The binder covered a surface of a type II toxin-antitoxin system HicB family antitoxin from Psychrobacter, where a helix lay beside strands and loops. The target sequence may represent one domain of that protein, and the binder was an 82-residue minibinder. All structures and effects on binding described here were computed, and none was measured.

Target sequence: MSNLYPAKFEECFTEVEHSIGPDYHISDGFVVTFRDVPEANTQGDTFIEAAEMAQDALQTAMEFYDEDNKPRPKPSAAIHGDVMIDINSEVQSD

Starting binder sequence: HEEEEEEEEEELLLGISKEEAQALYNFGLELLEKAKESGGDKRLINIASIALQYAEFLMANGEDPSRAFSIIIEAIRILEAQ

The two are predicted to dock like this:
Amino acid sequence: MSNLYPAKFEECFTEVEHSIGPDYHISDGFVVTFRDVPEANTQGDTFIEAAEMAQDALQTAMEFYDEDNKPRPKPSAAIHGDVMIDINSEVQSD
Amino acid sequence: HEEEEEEEEEELLLGISKEEAQALYNFGLELLEKAKESGGDKRLINIASIALQYAEFLMANGEDPSRAFSIIIEAIRILEAQ
Repeated sequence: MSNLYPAKFEECFTEVEHSIGPDYHISDGFVVTFRDVPEANTQGDTFIEAAEMAQDALQTAMEFYDEDNKPRPKPSAAIHGDVMIDINSEVQSD
Repeated sequence: HEEEEEEEEEELLLGISKEEAQALYNFGLELLEKAKESGGDKRLINIASIALQYAEFLMANGEDPSRAFSIIIEAIRILEAQ
């Protein structure tokens, strides 16, 4: 699908020391990376925020390629664990 | 009618089962299709789709089902706000 790009979401954790029990981790947000469009890499404090930022960043990157009359990066095949993010624009996929 | 919904069974700190997370995931997919048919906000629909994909990955990767469950809940809330 020419409008779907694989993205990898990685959750970040912050260790919280606990004087009585074992240390525990709290979610510290997500980092989103695109193998094919590294300039669209983003992060957010929650999963939903990270997803929103990633979609916007990907869309913006595609607009820059179009404005510069450069071909958009070709999406690579997804690997296990990738999330496919659709470009919000017109596009051709159908 | 008054709700007594907060009466979850007082279990022994058991977490969400994999089957429960899967069932909620399937329901989320149904809501996603409904949102598309009703002309919901395409941006929000895409975000919900991303969340459902990640939750499926968590379940397939053997993560604690409660992680997937909470993310699916967020997707459902987005879709129901349409």

At the start, binder helix 3 laid I47, I50, A51 and Y54 across a largely nonpolar patch that included target F9, F30, F47, I48, A51, V83 and I85. Binder Q53 hydrogen bonded to the backbone of target M84, and binder F57 rested on the loop at target H80 and G81. From helix 4, binder I71, E74 and I78 touched target F47 or I48, while binder R67 formed a salt bridge with target E11. Each design was made from, and compared with, the best sequence so far, called the template. Below, residues belong to the binder unless marked as the target's.

The I50L/F57I design was predicted to bind about as well as the template, which was retained. L50 still met target F47, V83 and I85 but no longer target F9 or A51, and I57 kept target G81 while losing H80. Both side chains remained hydrophobic, which may explain why the smaller footprint was tolerated.

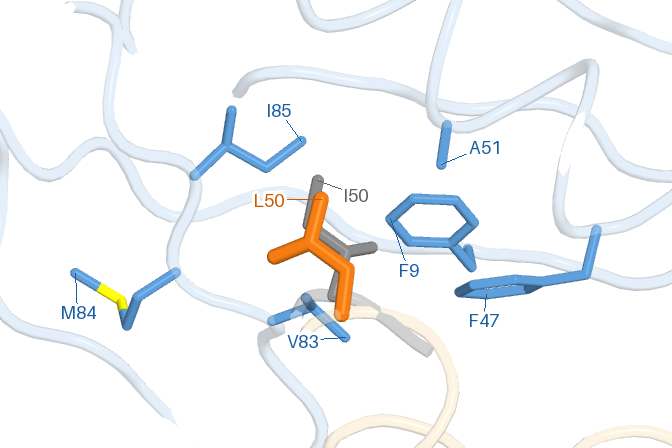
Close-up of I50L among target F9, F47, A51, V83 and I85, with the old side chain in gray, the new one in orange and target residues in blue. These views use one predicted model apiece and draw its polar contacts as dashes; the text goes by what most predictions agree on, which may be fewer bonds.

With I47Q/F57L/E74K, predicted affinity was lower. I47 had spanned target I48, A51, E52 and Q55, whereas the polar Q47 reached only E52. L57 lost target H80, and K74 stayed against target I48 despite its reversed charge. Poorer cover of the target helix was a plausible cause, although the edits were not separated.

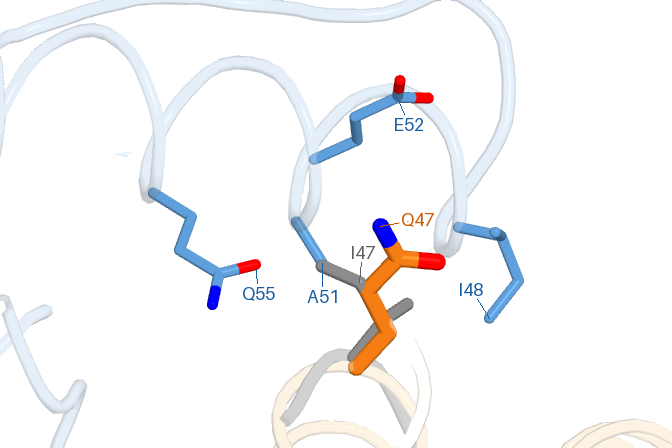
Close-up of I47Q with target I48, A51, E52 and Q55.

R43Q/F57Y left predicted affinity essentially unchanged and was not carried forward. Glutamine, like arginine, only grazed target Q55 and N88 from position 43. Y57 preserved the aromatic ring and its packing on target H80 and G81.

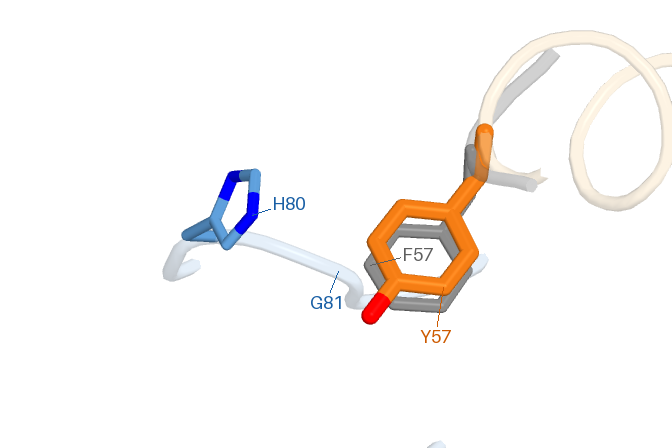
Close-up of F57Y with target H80 and G81.

Y54S/R67P/I78F was predicted to bind far worse. The complex could not be modelled reliably, so the new contacts were unknown. Serine removed the ring that had lain against target F9, F30, F47 and V83, and proline removed the charge paired with target E11 while possibly distorting helix 4. The larger F78 replaced a side chain that had rested on target I48.

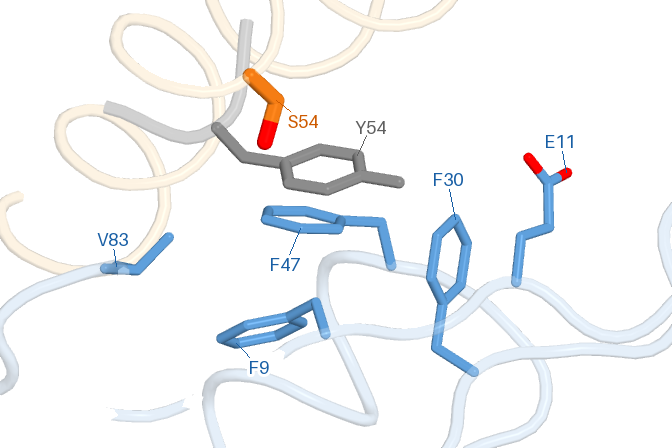
Close-up of Y54S with target F9, F30, F47 and V83, the variant laid onto the template's pose.

Predicted affinity fell with I50V/Y54M/F57M. The shorter V50 lost target F47, M54 lost target F30 and V83, and M57 lost target H80. The unedited I47 and A51 also gave up contacts with the target helix. All the new residues were nonpolar, suggesting that size and shape mattered as well as hydrophobicity.

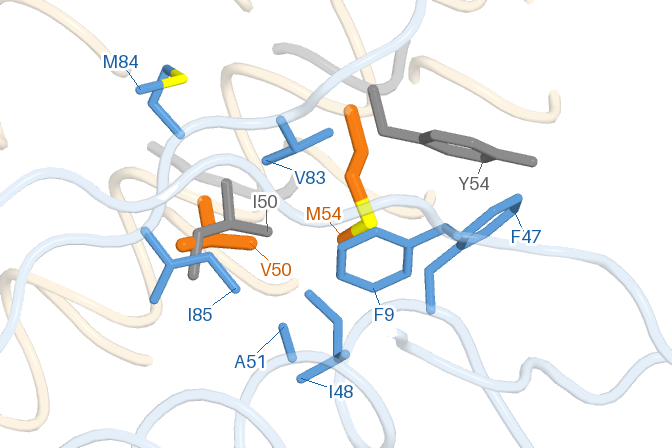
Close-up of I50V and Y54M with target F9, F47, A51, V83 and I85.

R43Q/Q53Y was predicted to bind worse. Q43 remained peripheral, near target Q55 and D56. Y53 made no lasting contact, forfeiting the packing on target V83 and the hydrogen bond to the target M84 backbone, and I50 slipped off target F9 and A51. Since R43Q had been tolerated earlier, the loss of the Q53 amide was the likelier cause.

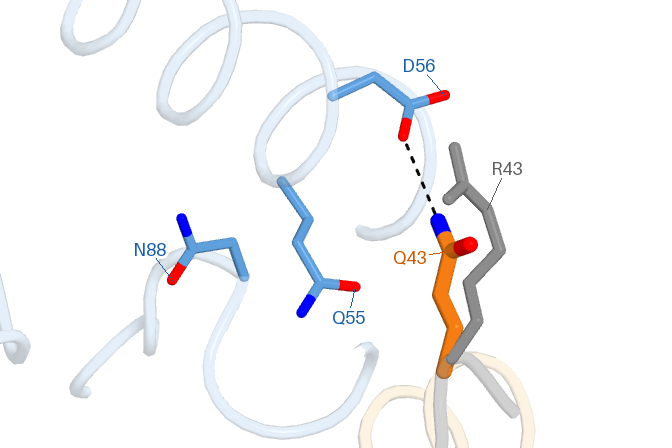
Close-up of R43Q with target Q55, D56 and N88.

For R67N/I78F, predicted affinity was lower than the template's. The short, neutral N67 could not replace the salt bridge to target E11. F78 kept target I48 and added target E52, but this wider contact apparently did not make up for the lost charge pair.

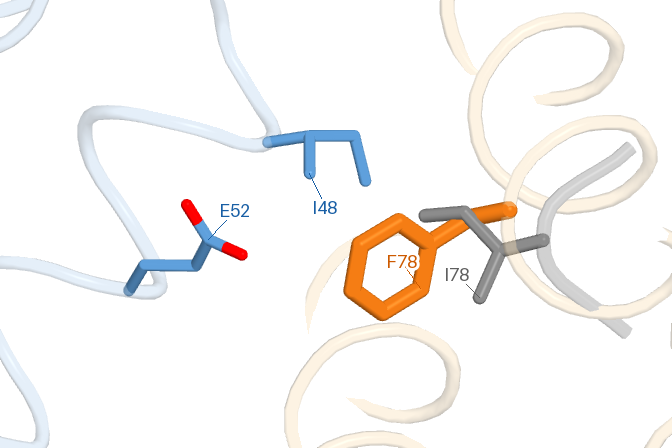
Close-up of I78F with target I48 and E52.

I50V/Y54K/I78V was predicted to bind much worse. V50 lost target A51, V78 stayed on target I48, and K54 met target F47 and V83 but not F9 or F30. New hydrogen bonds from E74 to the backbone of target F47 and I48 did not rescue the design. Placing a charge where a ring had sat among phenylalanines was probably costly.

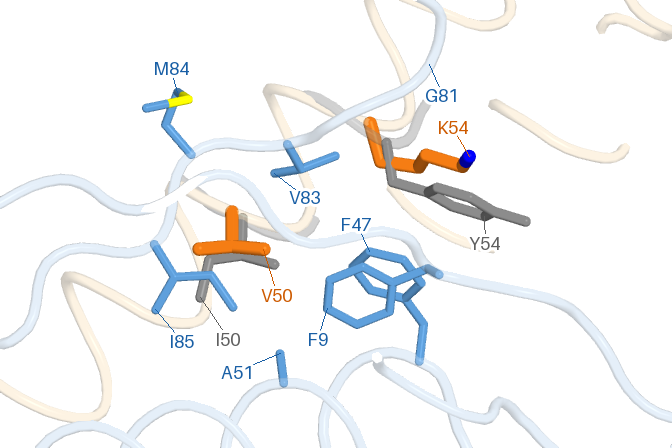
Close-up of I50V and Y54K with target F9, F47, V83 and I85.

N46L/R67S gave a far lower predicted affinity, and no dependable placement on the target was found. N46 had only brushed target Q55 and N88, whereas R67 had paired with target E11. Losing that pair may have contributed, but harm from a leucine at this polar edge could not be excluded.

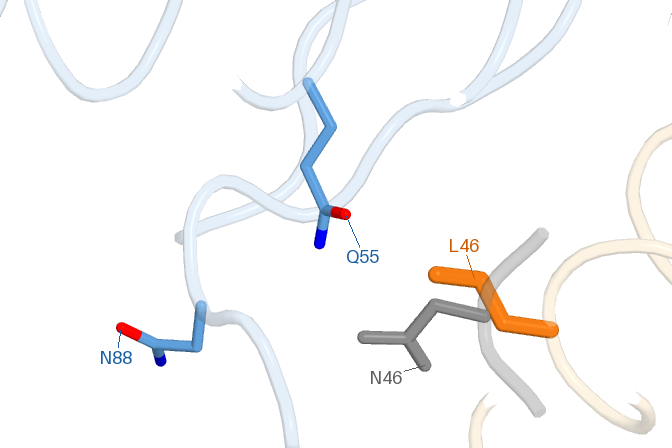
Close-up of N46L with target Q55 and N88.

N46G/I50M was predicted to bind better and became the template. M50 kept target A51, V83 and I85, exchanging target F9 and F47 for Q55, while G46 remained marginal to target Q55. The backbone of R43 gained a hydrogen bond to that glutamine, although I47 lost target A51. A flexible methionine, with room freed one turn away, may have let helix 3 settle more favorably.

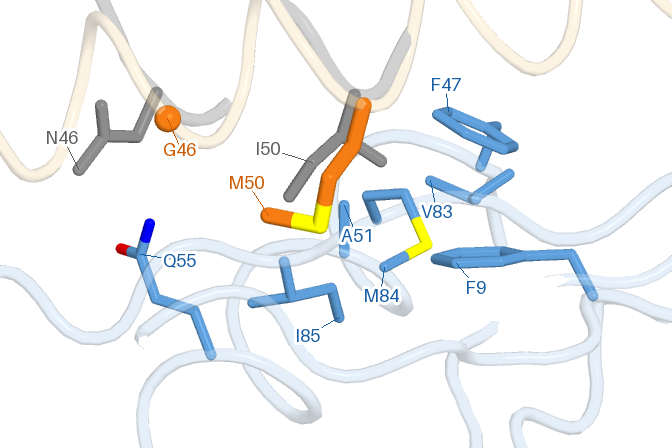
Close-up of I50M and N46G with target F9, F47, A51, Q55, V83 and I85.

Against this new template, K42P/Q53E/F57M was predicted to bind worse. P42 lost a faint contact with target N88, and M57 lost target H80. E53 left target V83 and M84, consistent with a carboxylate's inability to donate a hydrogen bond as the amide could. R67 gained target F13, but M50 lost target A51 and Q55, and the R43 backbone bond disappeared.

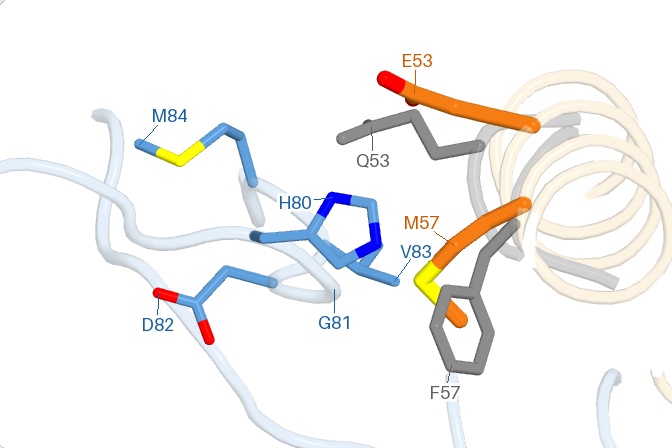
Close-up of Q53E and F57M with target H80, G81, V83 and M84.

I47H/M50Q/F57W lowered predicted affinity. H47 and W57 formed hydrogen bonds to target Q55 and H80, respectively, and Y54 gained one to the target F9 backbone. However, Q50 left target A51, Q55 and I85 and bonded to the target M84 backbone, which Q53 released. The added polar contacts seemed a poor exchange for nonpolar packing.

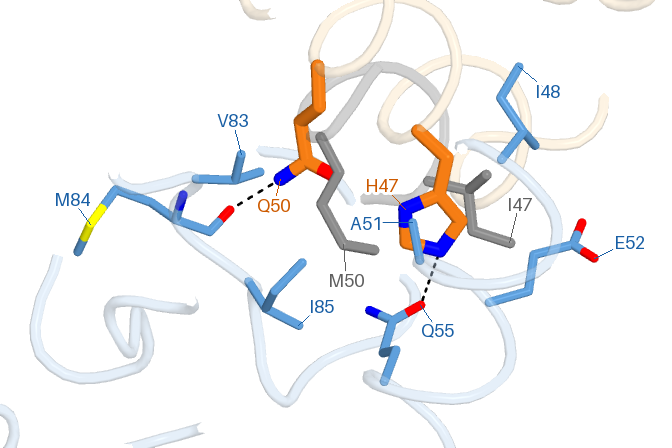
Close-up of M50Q and I47H with target A51, E52, Q55, V83, M84 and I85.

Predicted affinity was higher with E5L/R43Y/F57I, which became the template. R43 had made a salt bridge with target D56 and a backbone hydrogen bond to target Q55. Y43 instead packed along target E52 and Q55 and hydrogen bonded to D56, while I47 regained target A51. I57 touched only target G81, and position 5 in helix 1 stayed out of the interface. Tyrosine's combination of ring and hydroxyl offered the simplest explanation, although it was not tested alone.

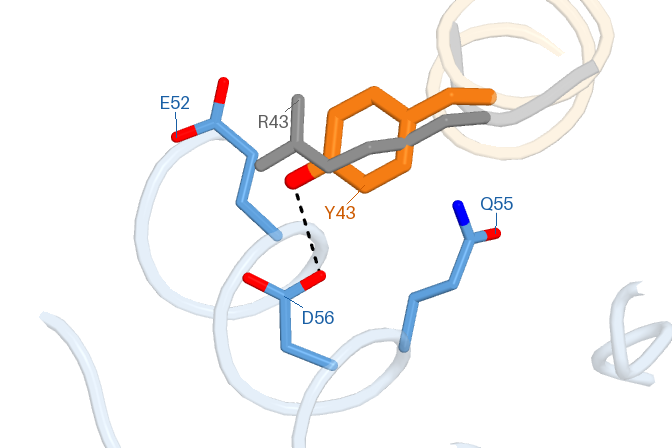
Close-up of R43Y with target E52, Q55 and D56.

E8A/N61D was predicted to bind about equally well and was not adopted. Position 8 in helix 1 made no lasting target contact with either residue. D61 kept the hydrogen bond that N61 made to target H80 in the template, as might be expected from a similarly sized acceptor.

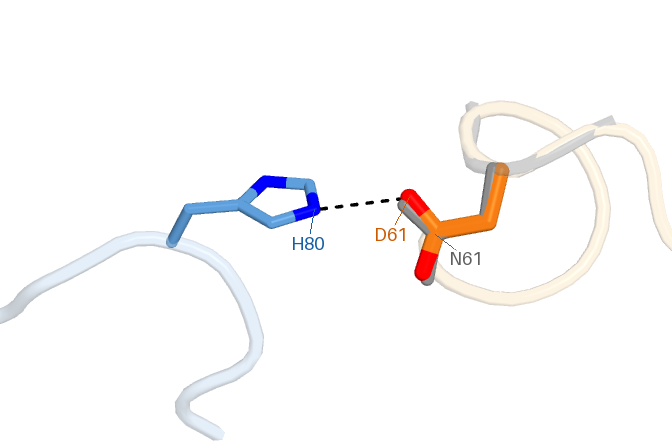
Close-up of N61D with target H80.

Predicted affinity dropped sharply with Q53R/N61T/E74A, which yielded no trustworthy model of the complex. The edits replaced the residues that had hydrogen bonded to target M84 and H80 and trimmed the side chain lying on target I48. Arginine may have been too long for the backbone bond and threonine too short to reach the histidine, but individual effects were unresolved.

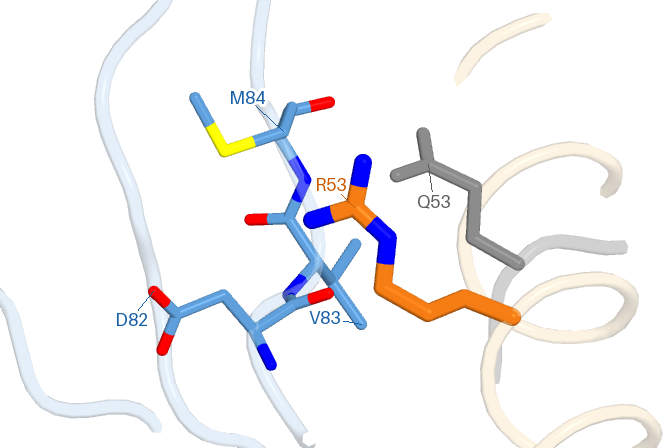
Close-up of Q53R with target D82, V83 and M84, the variant laid onto the template's pose.

E6P/G46N made no appreciable difference to predicted affinity, and the template stood. Position 6 remained away from the target. The restored N46 packed on target Q55 and S89 and hydrogen bonded to target Q55 and the target D86 backbone, yet these contacts brought no net gain. Glycine thus seemed dispensable, pointing tentatively to M50 as the source of the N46G/I50M improvement.

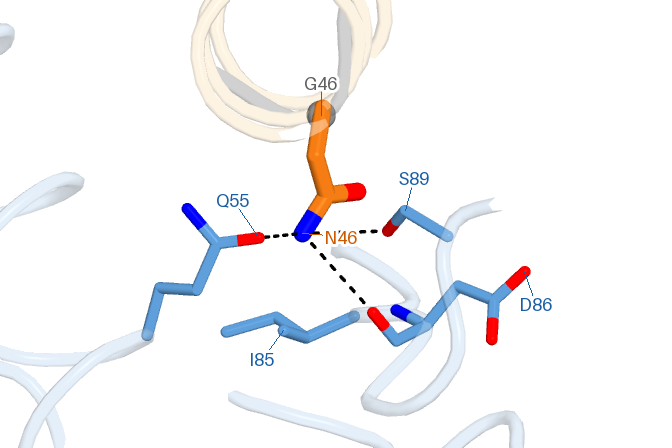
Close-up of G46N with target Q55, I85, D86 and S89.

M50E/I57V/R67S was predicted to bind far worse, and its position on the target was uncertain. In the template, M50 lay among target F9, A51, Q55, V83 and I85, a mostly nonpolar setting ill suited to glutamate. S67 also removed the partner of target E11, and V57 shortened the side chain resting on target G81.

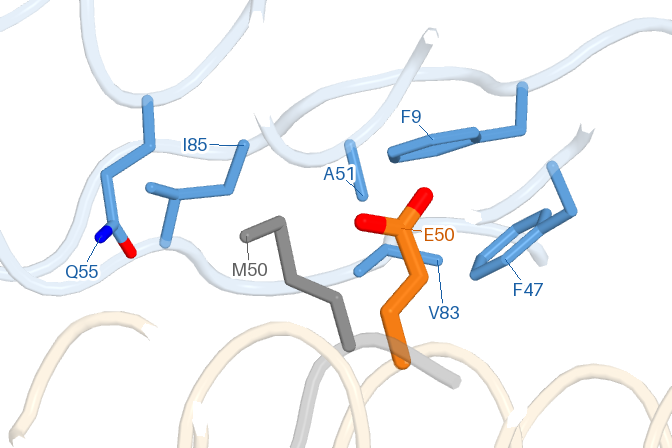
Close-up of M50E with target F9, F47, A51, V83 and I85, the variant laid onto the template's pose.

With A60P/I78L, predicted affinity was much lower. P60 lost the slight contact of alanine with target H80, and L78 only grazed target I48. Farther away, Y43 lost its packing on target Q55 and its bond to target D56. The small local changes hardly explained so large a drop, and proline may have disturbed helix 3.

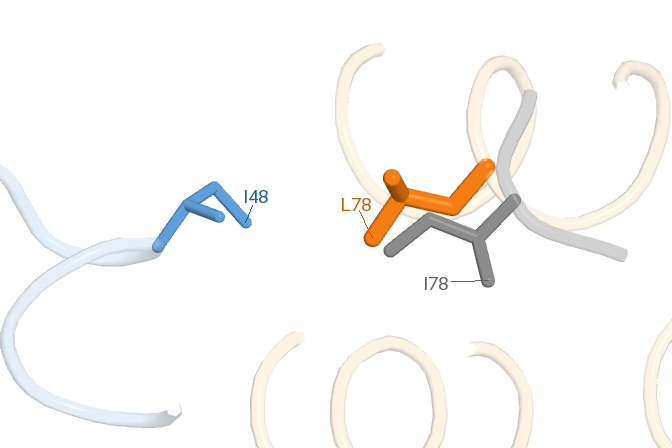
Close-up of I78L with target I48.

I47L/M50N/Q53F was predicted to bind much worse, with no reliable arrangement of the two chains. L47 altered the branching of a side chain fitted against target I48, A51 and E52. N50 put a short polar group into the hydrophobic patch, and F53 had no side-chain group with which to hydrogen bond to target M84. Any of these could have contributed.

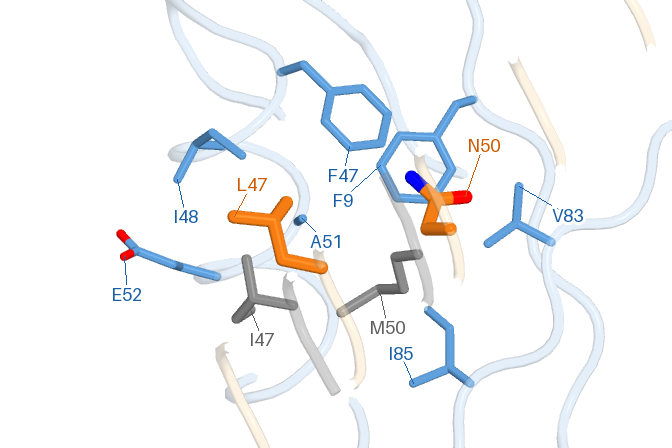
Close-up of M50N and I47L with target F9, F47, I48, A51, E52, V83 and I85, the variant laid onto the template's pose.

The best design overall carried E5L/R43Y/N46G/I50M/F57I. It was predicted to bind better than the starting sequence, and its interface was modelled with confidence.

Final binder sequence: HEEELEEEEEELLLGISKEEAQALYNFGLELLEKAKESGGDKYLIGIASMALQYAEILMANGEDPSRAFSIIIEAIRILEAQ

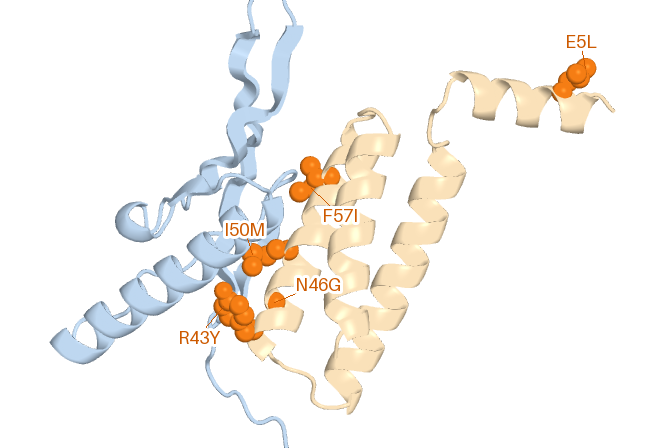
The whole final complex, with the target in pale blue, the binder in pale orange and side chains that differ from the start as orange spheres.

Taken together, the predictions favored a nonpolar face on helix 3, with isoleucine at 47 against the target helix, methionine at 50 against target A51, V83 and I85, and tyrosine at 54 among target F9, F30 and F47. From helix 4, I71 and I78 extended this cover to target F47 and I48. Around that core, they favored glutamine at 53 for the target M84 backbone, arginine at 67 for target E11, and tyrosine at 43 along target E52, Q55 and D56. There was latitude at 57 (phenylalanine, tyrosine or isoleucine), 46 (glycine or asparagine) and 61 (asparagine or aspartate).

The predictions disfavored polar or charged residues at 47, 50 and 54, a smaller side chain at 54, replacement of Q53 or R67, and proline in the interface helices. Because edits always came in groups, these preferences were inferred from patterns across designs, in which extra hydrogen bonds did not make up for lost hydrophobic packing.